# Designing a minibinder for a bacterial IS200/IS605 family transposase

Target sequence: MPFVKVWIHFVWSTKNRAPYLTDEIRPQVFQHIRENAQEKGIYLDFINGHTDHVHCLISLGTDQTIEKIMQLLKGESSFWINKQRLCPTKFGWQEEYFAVSVSEANVASVRRYIANQEEHHRTKSFEDEFAGFMQRAGFQQFKDGEN

Starting binder sequence: QKRYSSKEVNRMIHEYAKDGGDVFIAFKKGNDIYYFFYDKKTGTLEVLVKNEDDDEFYVLARYRKR

Predicted structure:
Amino acid sequence: MPFVKVWIHFVWSTKNRAPYLTDEIRPQVFQHIRENAQEKGIYLDFINGHTDHVHCLISLGTDQTIEKIMQLLKGESSFWINKQRLCPTKFGWQEEYFAVSVSEANVASVRRYIANQEEHHRTKSFEDEFAGFMQRAGFQQFKDGEN
Amino acid sequence: QKRYSSKEVNRMIHEYAKDGGDVFIAFKKGNDIYYFFYDKKTGTLEVLVKNEDDDEFYVLARYRKR
């Protein structure tokens, strides 16, 4: 098995950005996601977030896909949250997510960014986060429809 | 239009992340999954898309760095 590490920054939100992840349940939810990831051989380096979203830093194995990881982590955690009745209504994640590759040189910076989510969390929408990642990755430099 | 299997796309992901030089983004919207692959050597951005119910991606667009 090669020793090449592929680092991915995953971001997803609660359904309709509802603030389900209260201070009371958020640590339980994140701990459960860590335990499930470990059981499934998913290397979850760091997880954080706030009332309506989650950030994960994951090392992607060669036999793992982005889609499968999201299915395994989002699907199982929503089932578990509902089974535990942690929310007064049925809990769900928003269907959308994004995942961005992280160079080895940038891993420490991304981990720090994720760790500071509660301090930097204000009113940033999912769309604003996505646009910011696109800009930092350089994709805004390209013209649509060429080629 | 060229198509890629999910296996081929997974290989591309690992090749793009290799050396930490190339960048990709995966984005799910509705029933579609988008992959954006940026090749720093050529300055090319390739966009792949797959419907959630399909097992193949196709090239939606290619762009060059301005």

Every structure and outcome here is a computed prediction, plausible perhaps, but not measured.

## 1. Phe24 and Leu45

Problem: The binder's Phe24, in strand 2, rests against target Ile8, Ile66 and Ser101, while Leu45, in strand 4, meets target Phe139 and Phe142. What follows from Phe24 to Leu with Leu45 to Asn?

Solution: The pair is predicted to be advantageous, and this candidate becomes the current lead. Leu24 gives up the ring's packing but keeps its backbone hydrogen bonds to target Ser101. Asn45 still touches target Phe139, and binder Phe36 now reaches target Phe142. These contacts do not readily explain the gain.

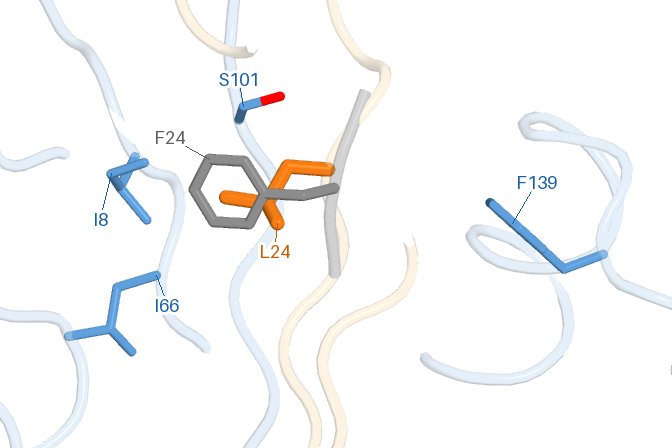
Phe24 to Leu, with the old side chain gray, the new one orange, and target Ile8, Ile66, Ser101 and Phe139 blue. The close-ups each come from a single predicted structure, whose polar contacts are dashed; only those that persist from model to model count as bonds in the text.

## 2. Tyr35, Phe37 and Glu52

Problem: In binder strand 3, Tyr35 hydrogen-bonds to target Glu67 and Phe37 grazes target Phe139, while loop residue Glu52 has no lasting contact. How do Tyr35 to Arg, Phe37 to Tyr and Glu52 to Asp fare?

Solution: The candidate scores far below the current lead. It cannot be placed reliably on the target, so the cause is unclear.

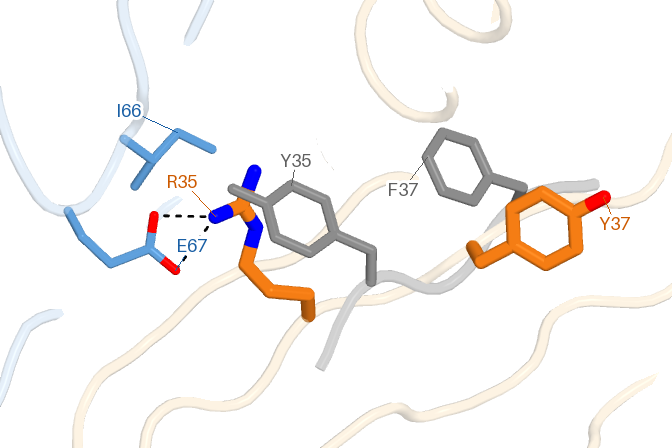
Tyr35 to Arg and Phe37 to Tyr, with target Ile66 and Glu67.

## 3. Ile33, Val47 and Tyr63

Problem: Binder Ile33 (strand 3) touches target Glu67, and Val47 (strand 4) touches target Phe142. Binder Tyr63 (strand 5) lies against target Phe139 and Phe142 and hydrogen-bonds to the Gly138 backbone. What happens with Ile33 to Arg, Val47 to Tyr and Tyr63 to Leu?

Solution: The calculation strongly disfavors them. Arg33 and Tyr47 keep the same partners, but Leu63 loses steady contact, and binder Lys50 loses its salt bridge to target Glu67. Either loss may contribute.

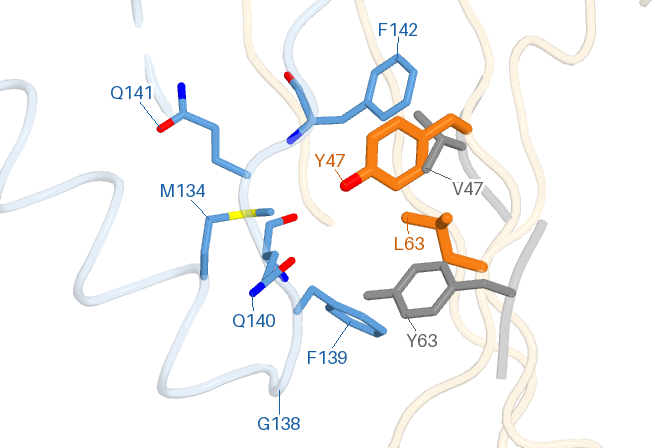
Tyr63 to Leu and Val47 to Tyr, with target Met134 and Gly138 through Phe142.

## 4. Phe37, Tyr38 and Tyr63

Problem: Binder Phe37 and Tyr38, in strand 3, only brush target Phe139, which binder Tyr63 contacts more fully. What is the effect of Phe37 to Ala, Tyr38 to Lys and Tyr63 to Met?

Solution: The set is predicted to be tolerated, and the lead stays unchanged. Met63 merely skims target Gln141, but Lys38 meets target Phe139 and hydrogen-bonds to the Ala137 backbone, possibly making up for the missing Tyr63 contacts.

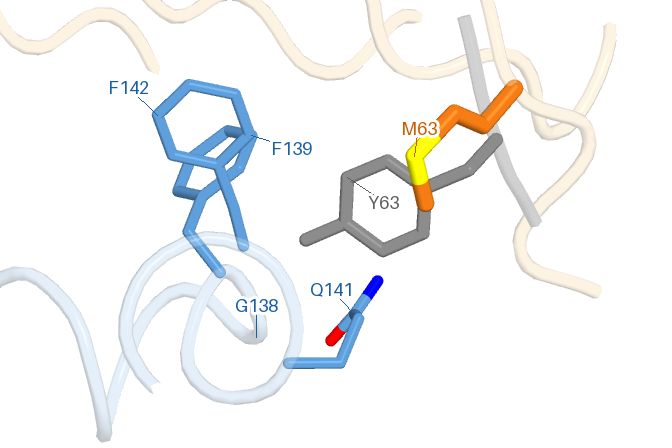
Tyr63 to Met, with target Gly138, Phe139, Gln141 and Phe142.

## 5. Asn10, Phe36 and Lys65

Problem: Asn10, in the binder's helix, hydrogen-bonds to the backbone of target Thr62 and touches Thr65. Binder Phe36 (strand 3) contacts target Met134, Phe139 and Phe142, and loop residue Lys65 grazes target Gly138. What do Asn10 to His, Phe36 to Ile and Lys65 to Arg do?

Solution: They are predicted to boost binding greatly, and all are carried forward. His10 keeps the hydrogen bond and adds contact with target Asp63 and Gln64. Ile36 retains target Met134 and Phe139, while Arg65 settles against target Ala137, whose backbone now bonds to binder Asn45. The histidine ring may cover the target loop better, but no substitution can be credited alone.

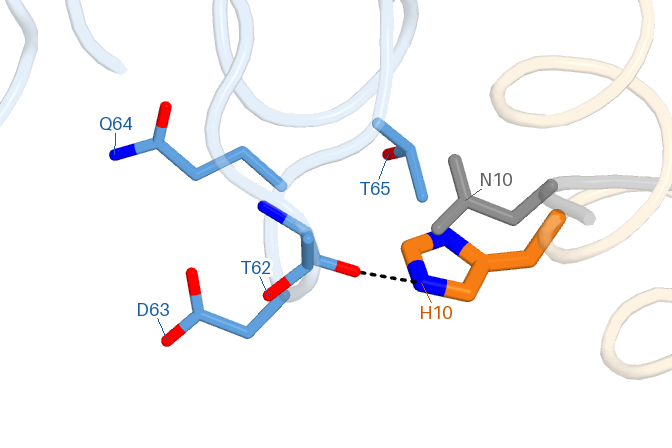
Asn10 to His, with target Thr62 through Thr65.

## 6. His14, Val47 and Tyr63

Problem: His14, in the binder's helix, touches target Leu60 and Thr62 and hydrogen-bonds to the backbone of Gly61, Thr62 and Gln64. Binder Val47 and Tyr63 meet target Phe139, and Tyr63 bonds to the backbone of target Ala137. Where do His14 to Tyr, Val47 to Leu and Tyr63 to Phe leave the design?

Solution: It comes out far behind in the prediction. Tyr14 bonds to the target backbone from Leu60 to Thr62 but misses Gln64. Leu47 and Phe63 still touch target Phe139, yet Phe63, lacking a hydroxyl, drops the bond to target Ala137, and binder Arg65 leaves that residue too. The altered hydrogen bonding may be responsible.

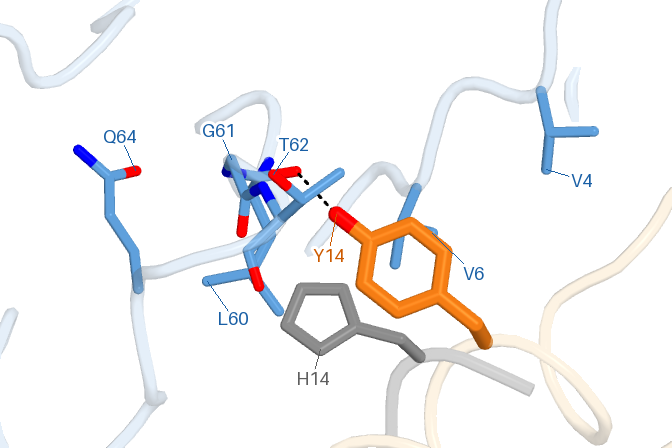
His14 to Tyr, with target Val6, Leu60, Gly61, Thr62 and Gln64.

## 7. His14, Asp32 and Tyr63

Problem: Binder His14 and Tyr63 bond to the target backbone, whereas Asp32, in strand 3, has no stable contact. What if His14 to Tyr and Tyr63 to Phe come with Asp32 to Arg?

Solution: This candidate scores below the current lead. Arg32 finds no partner, Tyr14 again misses target Gln64, and Phe63 again lacks the bond to target Ala137. Suspicion falls on the recurring substitutions, though their effects are not separated.

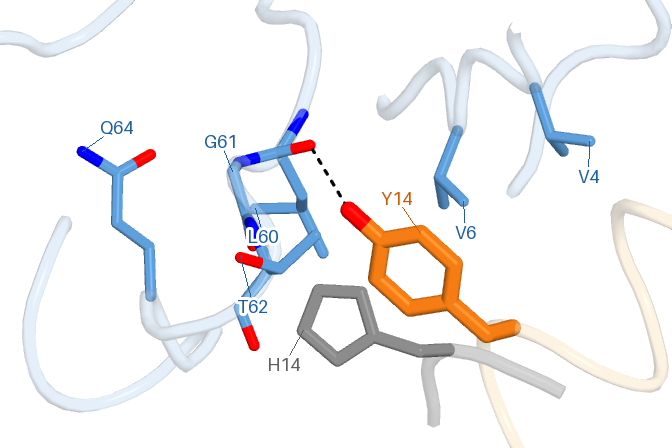
His14 to Tyr, beside target Val4, Val6, Leu60, Gly61, Thr62 and Gln64.

## 8. Phe27, Phe57 and Ala61

Problem: Binder Phe27, in strand 2, nestles among target Phe98, Phe130 and Met134. In binder strand 5, Phe57 brushes target Glu67 and Ala61 has no steady partner. How does the calculation treat Phe27 to Leu, Phe57 to Tyr and Ala61 to Asp?

Solution: It disfavors the combination. Tyr57 gains a hydrogen bond to target Glu67, but Leu27 only skims the hydrophobic patch. The smaller side chain probably fills that space less well.

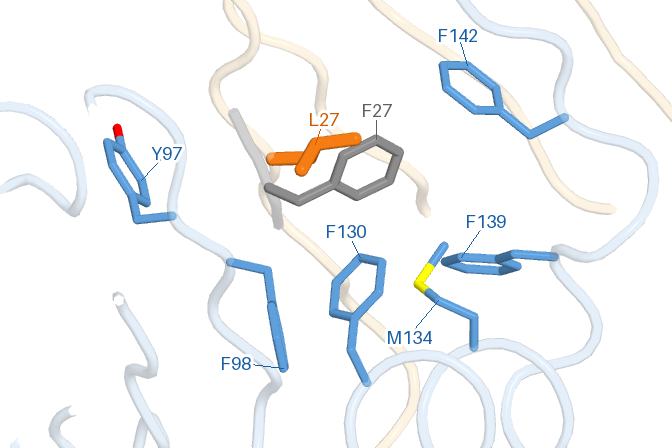
Phe27 to Leu, with target Tyr97, Phe98, Phe130 and Met134.

## 9. His14

Problem: Binder His14 hydrogen-bonds to the target loop at Gly61, Thr62 and Gln64. What does His14 to Tyr do alone?

Solution: It is predicted to diminish binding. Tyr14 touches target Val6 and Thr62 but here forms no hydrogen bonds to the loop, and binder Lys28 loses its salt bridge to target Glu95. Every Tyr14 candidate misses target Gln64, suggesting that the compact histidine, with its ring nitrogens, suits this backbone better.

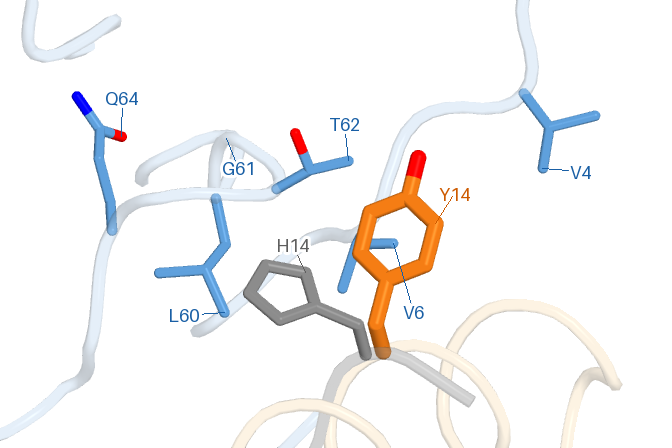
His14 to Tyr, near target Val6, Leu60, Gly61, Thr62 and Gln64.

## 10. Ile13 and Lys50

Problem: Ile13, in the binder's helix, lightly contacts target Leu60 and Ile66, and binder Lys50, in strand 4, forms a salt bridge with target Glu67. What comes of Ile13 to Arg with Lys50 to Arg?

Solution: The pair is predicted to be severely damaging. No trustworthy bound arrangement emerges. A long, charged side chain at position 13 may sit poorly beside hydrophobic residues, but that is conjecture.

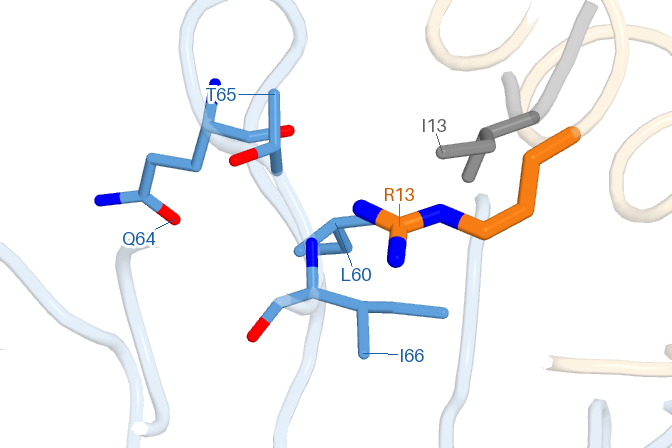
Ile13 to Arg, overlaid on the earlier design's pose, with target Leu60, Gln64, Thr65 and Ile66.

## 11. Val23

Problem: Binder Val23, in the loop before strand 2, makes only glancing contact with target Ser101. How does Val23 to Thr compare?

Solution: It comes out ahead in the prediction and becomes the current lead. Threonine resembles valine in shape but carries a hydroxyl, and Thr23 hydrogen-bonds to target Ser101 through side chain and backbone. Binder Asp22 also gains contact with target Val100 and Phe133. The new bonds likely secure the end of the pairing between binder and target strands.

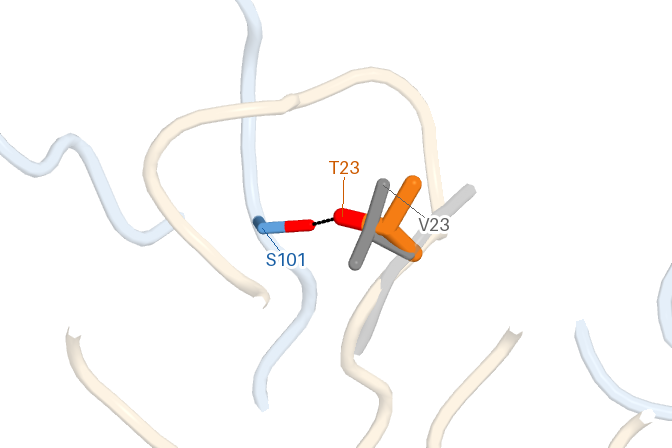
Val23 to Thr, with target Ser101.

## 12. Binder Leu60

Problem: The binder's own Leu60, in strand 5, leans on target Phe139. What does Leu60 to Tyr change?

Solution: The candidate scores about level with the current lead and is not adopted. Tyr60 keeps target Phe139 and adds Gln141, apparently to little effect.

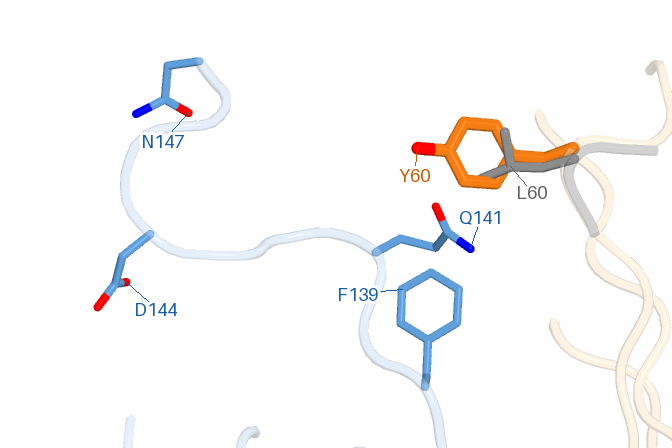
Binder Leu60 to Tyr, with target Phe139, Gln141, Asp144 and Asn147.

## 13. Binder Leu60 again

Problem: With binder Leu60 still against target Phe139, what about Leu60 to Phe?

Solution: It is predicted to be tolerated, and the lead keeps leucine. Phe60 reaches target Phe139 and Phe142. Leucine, tyrosine and phenylalanine all cover Phe139, which may be all this position has to offer.

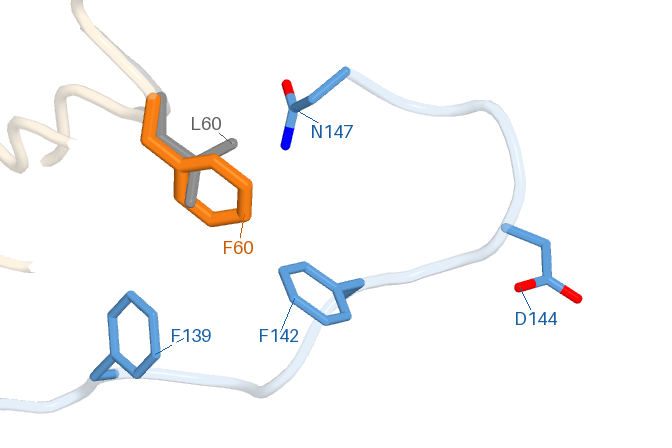
Binder Leu60 to Phe, with target Phe139, Phe142, Asp144 and Asn147.

## 14. Lys28

Problem: Binder Lys28, in strand 2, lies along target Tyr97, pairs with its backbone and forms a salt bridge with target Glu95. How does Lys28 to Arg fare?

Solution: The calculation is essentially indifferent, so lysine stays. Arg28 reproduces the same contacts, suggesting that either long, positive side chain serves.

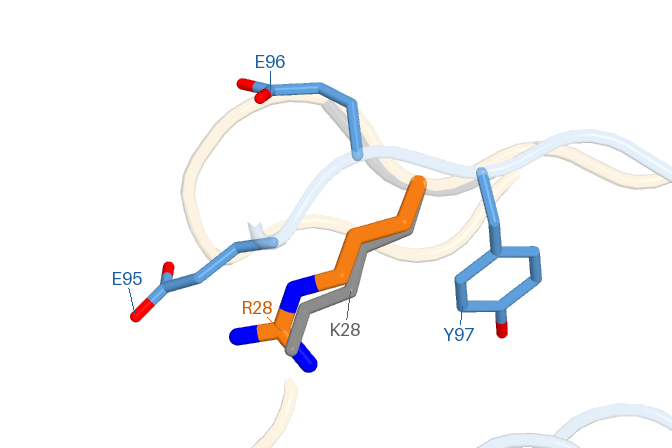
Lys28 to Arg, with target Glu95, Glu96 and Tyr97.

## 15. Asp22, Phe27 and Tyr63

Problem: Binder loop residue Asp22 touches target Val100 and Phe133 and pairs with the Ser101 backbone. Binder Phe27 occupies the hydrophobic patch, and Tyr63 bonds to the backbone of target Ala137 and Phe139. What results from Asp22 to Leu, Phe27 to Asn and Tyr63 to Pro?

Solution: Predicted binding diminishes sharply. Leu22 and Pro63 hardly reach the target, and Asn27 trades hydrophobic packing for a bond to the backbone of target Tyr97. Proline may also distort strand 5, so several causes are plausible.

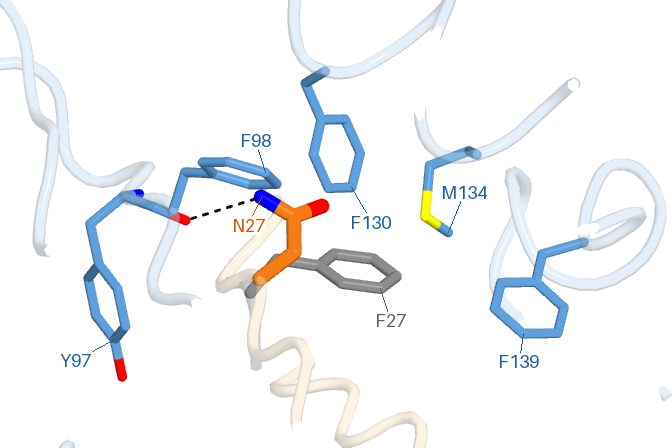
Phe27 to Asn, with target Tyr97, Phe98, Phe130, Met134 and Phe139.

## 16. Lys18 and Gly21

Problem: Lys18, in the binder's helix, contacts target Val4, and loop residue Gly21 skims target Ser101 through Ser103. What is the effect of Lys18 to Tyr with Gly21 to Asn?

Solution: The candidate comes out behind in the prediction. Neither new residue holds a contact, and binder Asp22 loses its packing and its backbone bond to target Ser101. Glycine may permit a loop shape that asparagine disturbs, although Tyr18 could also be responsible.

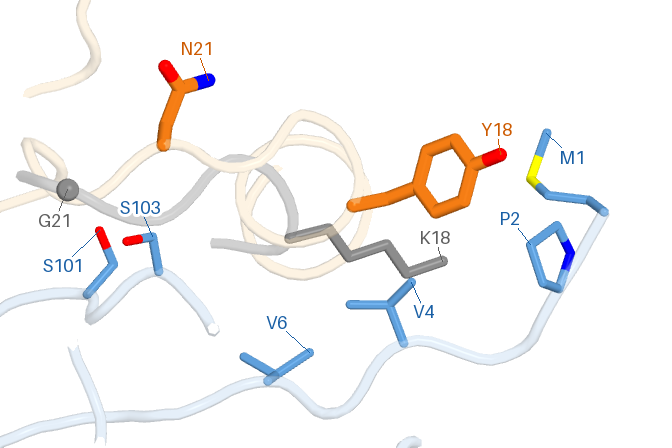
Lys18 to Tyr and Gly21 to Asn, with target Val4, Val6, Ser101 and Ser103.

## 17. Asp22

Problem: Binder Asp22 sits against target Val100 and Phe133 and bonds to the Ser101 backbone. What happens with Asp22 to Asn, which keeps the size but removes the charge?

Solution: It is predicted to be damaging. Asn22 only grazes target Ser101, and binder Thr23 loses its hydrogen bonds to that residue. Since the Leu22 candidate also loosens here, aspartate may help shape the loop.

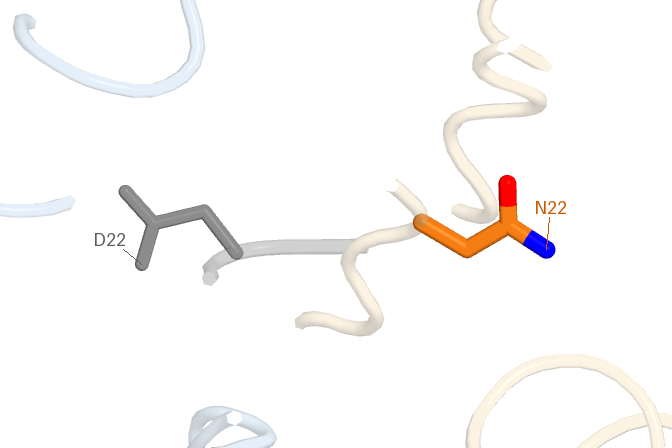
Asp22 to Asn, with the old binder overlaid on the new pose and no target residue near enough to draw.

## The final design and what the target wants

Candidate 11 is the best overall, scoring far above the start with a confidently predicted interface. It carries Asn10 to His, Val23 to Thr, Phe24 to Leu, Phe36 to Ile, Leu45 to Asn and Lys65 to Arg.

Final sequence: QKRYSSKEVHRMIHEYAKDGGDTLIAFKKGNDIYYIFYDKKTGTNEVLVKNEDDDEFYVLARYRRR

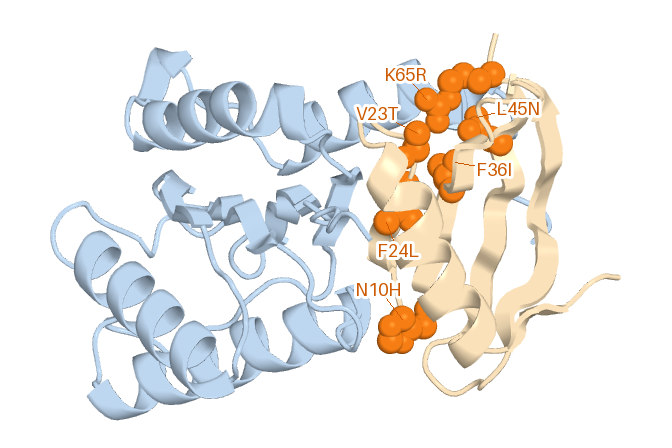
The final complex, with the target pale blue, the binder pale orange and side chains that differ from the start as orange spheres.

The predictions favor a binder whose residues 22 to 28 pair with the target strand from Tyr97 to Ser101. Aspartate at 22 and a small hydroxyl-bearing side chain at 23 suit one end. At the other, an aromatic ring at 27 meets target Phe98, Phe130 and Met134, and lysine or arginine at 28 meets target Glu95.

On the helix, the favored design uses histidines at 10 and 14 to bond to the target loop from Gly61 to Gln64. It surrounds target Phe139 with hydrophobic side chains at 36, 47 and 60, offers the nearby backbone hydrogen bonds from Asn45 and Tyr63, and holds target Glu67 with Tyr35 and Lys50.

The calculation disfavors tyrosine at binder position 14 and asparagine at 22, and sees no benefit in a ring at 60. With less certainty, because the substitutions come in groups, it also argues against shrinking Phe27, replacing Lys18 and Gly21, putting arginine at 13, 33, 35 or 50, and giving up the hydrogen bonds of Tyr63 without a replacement.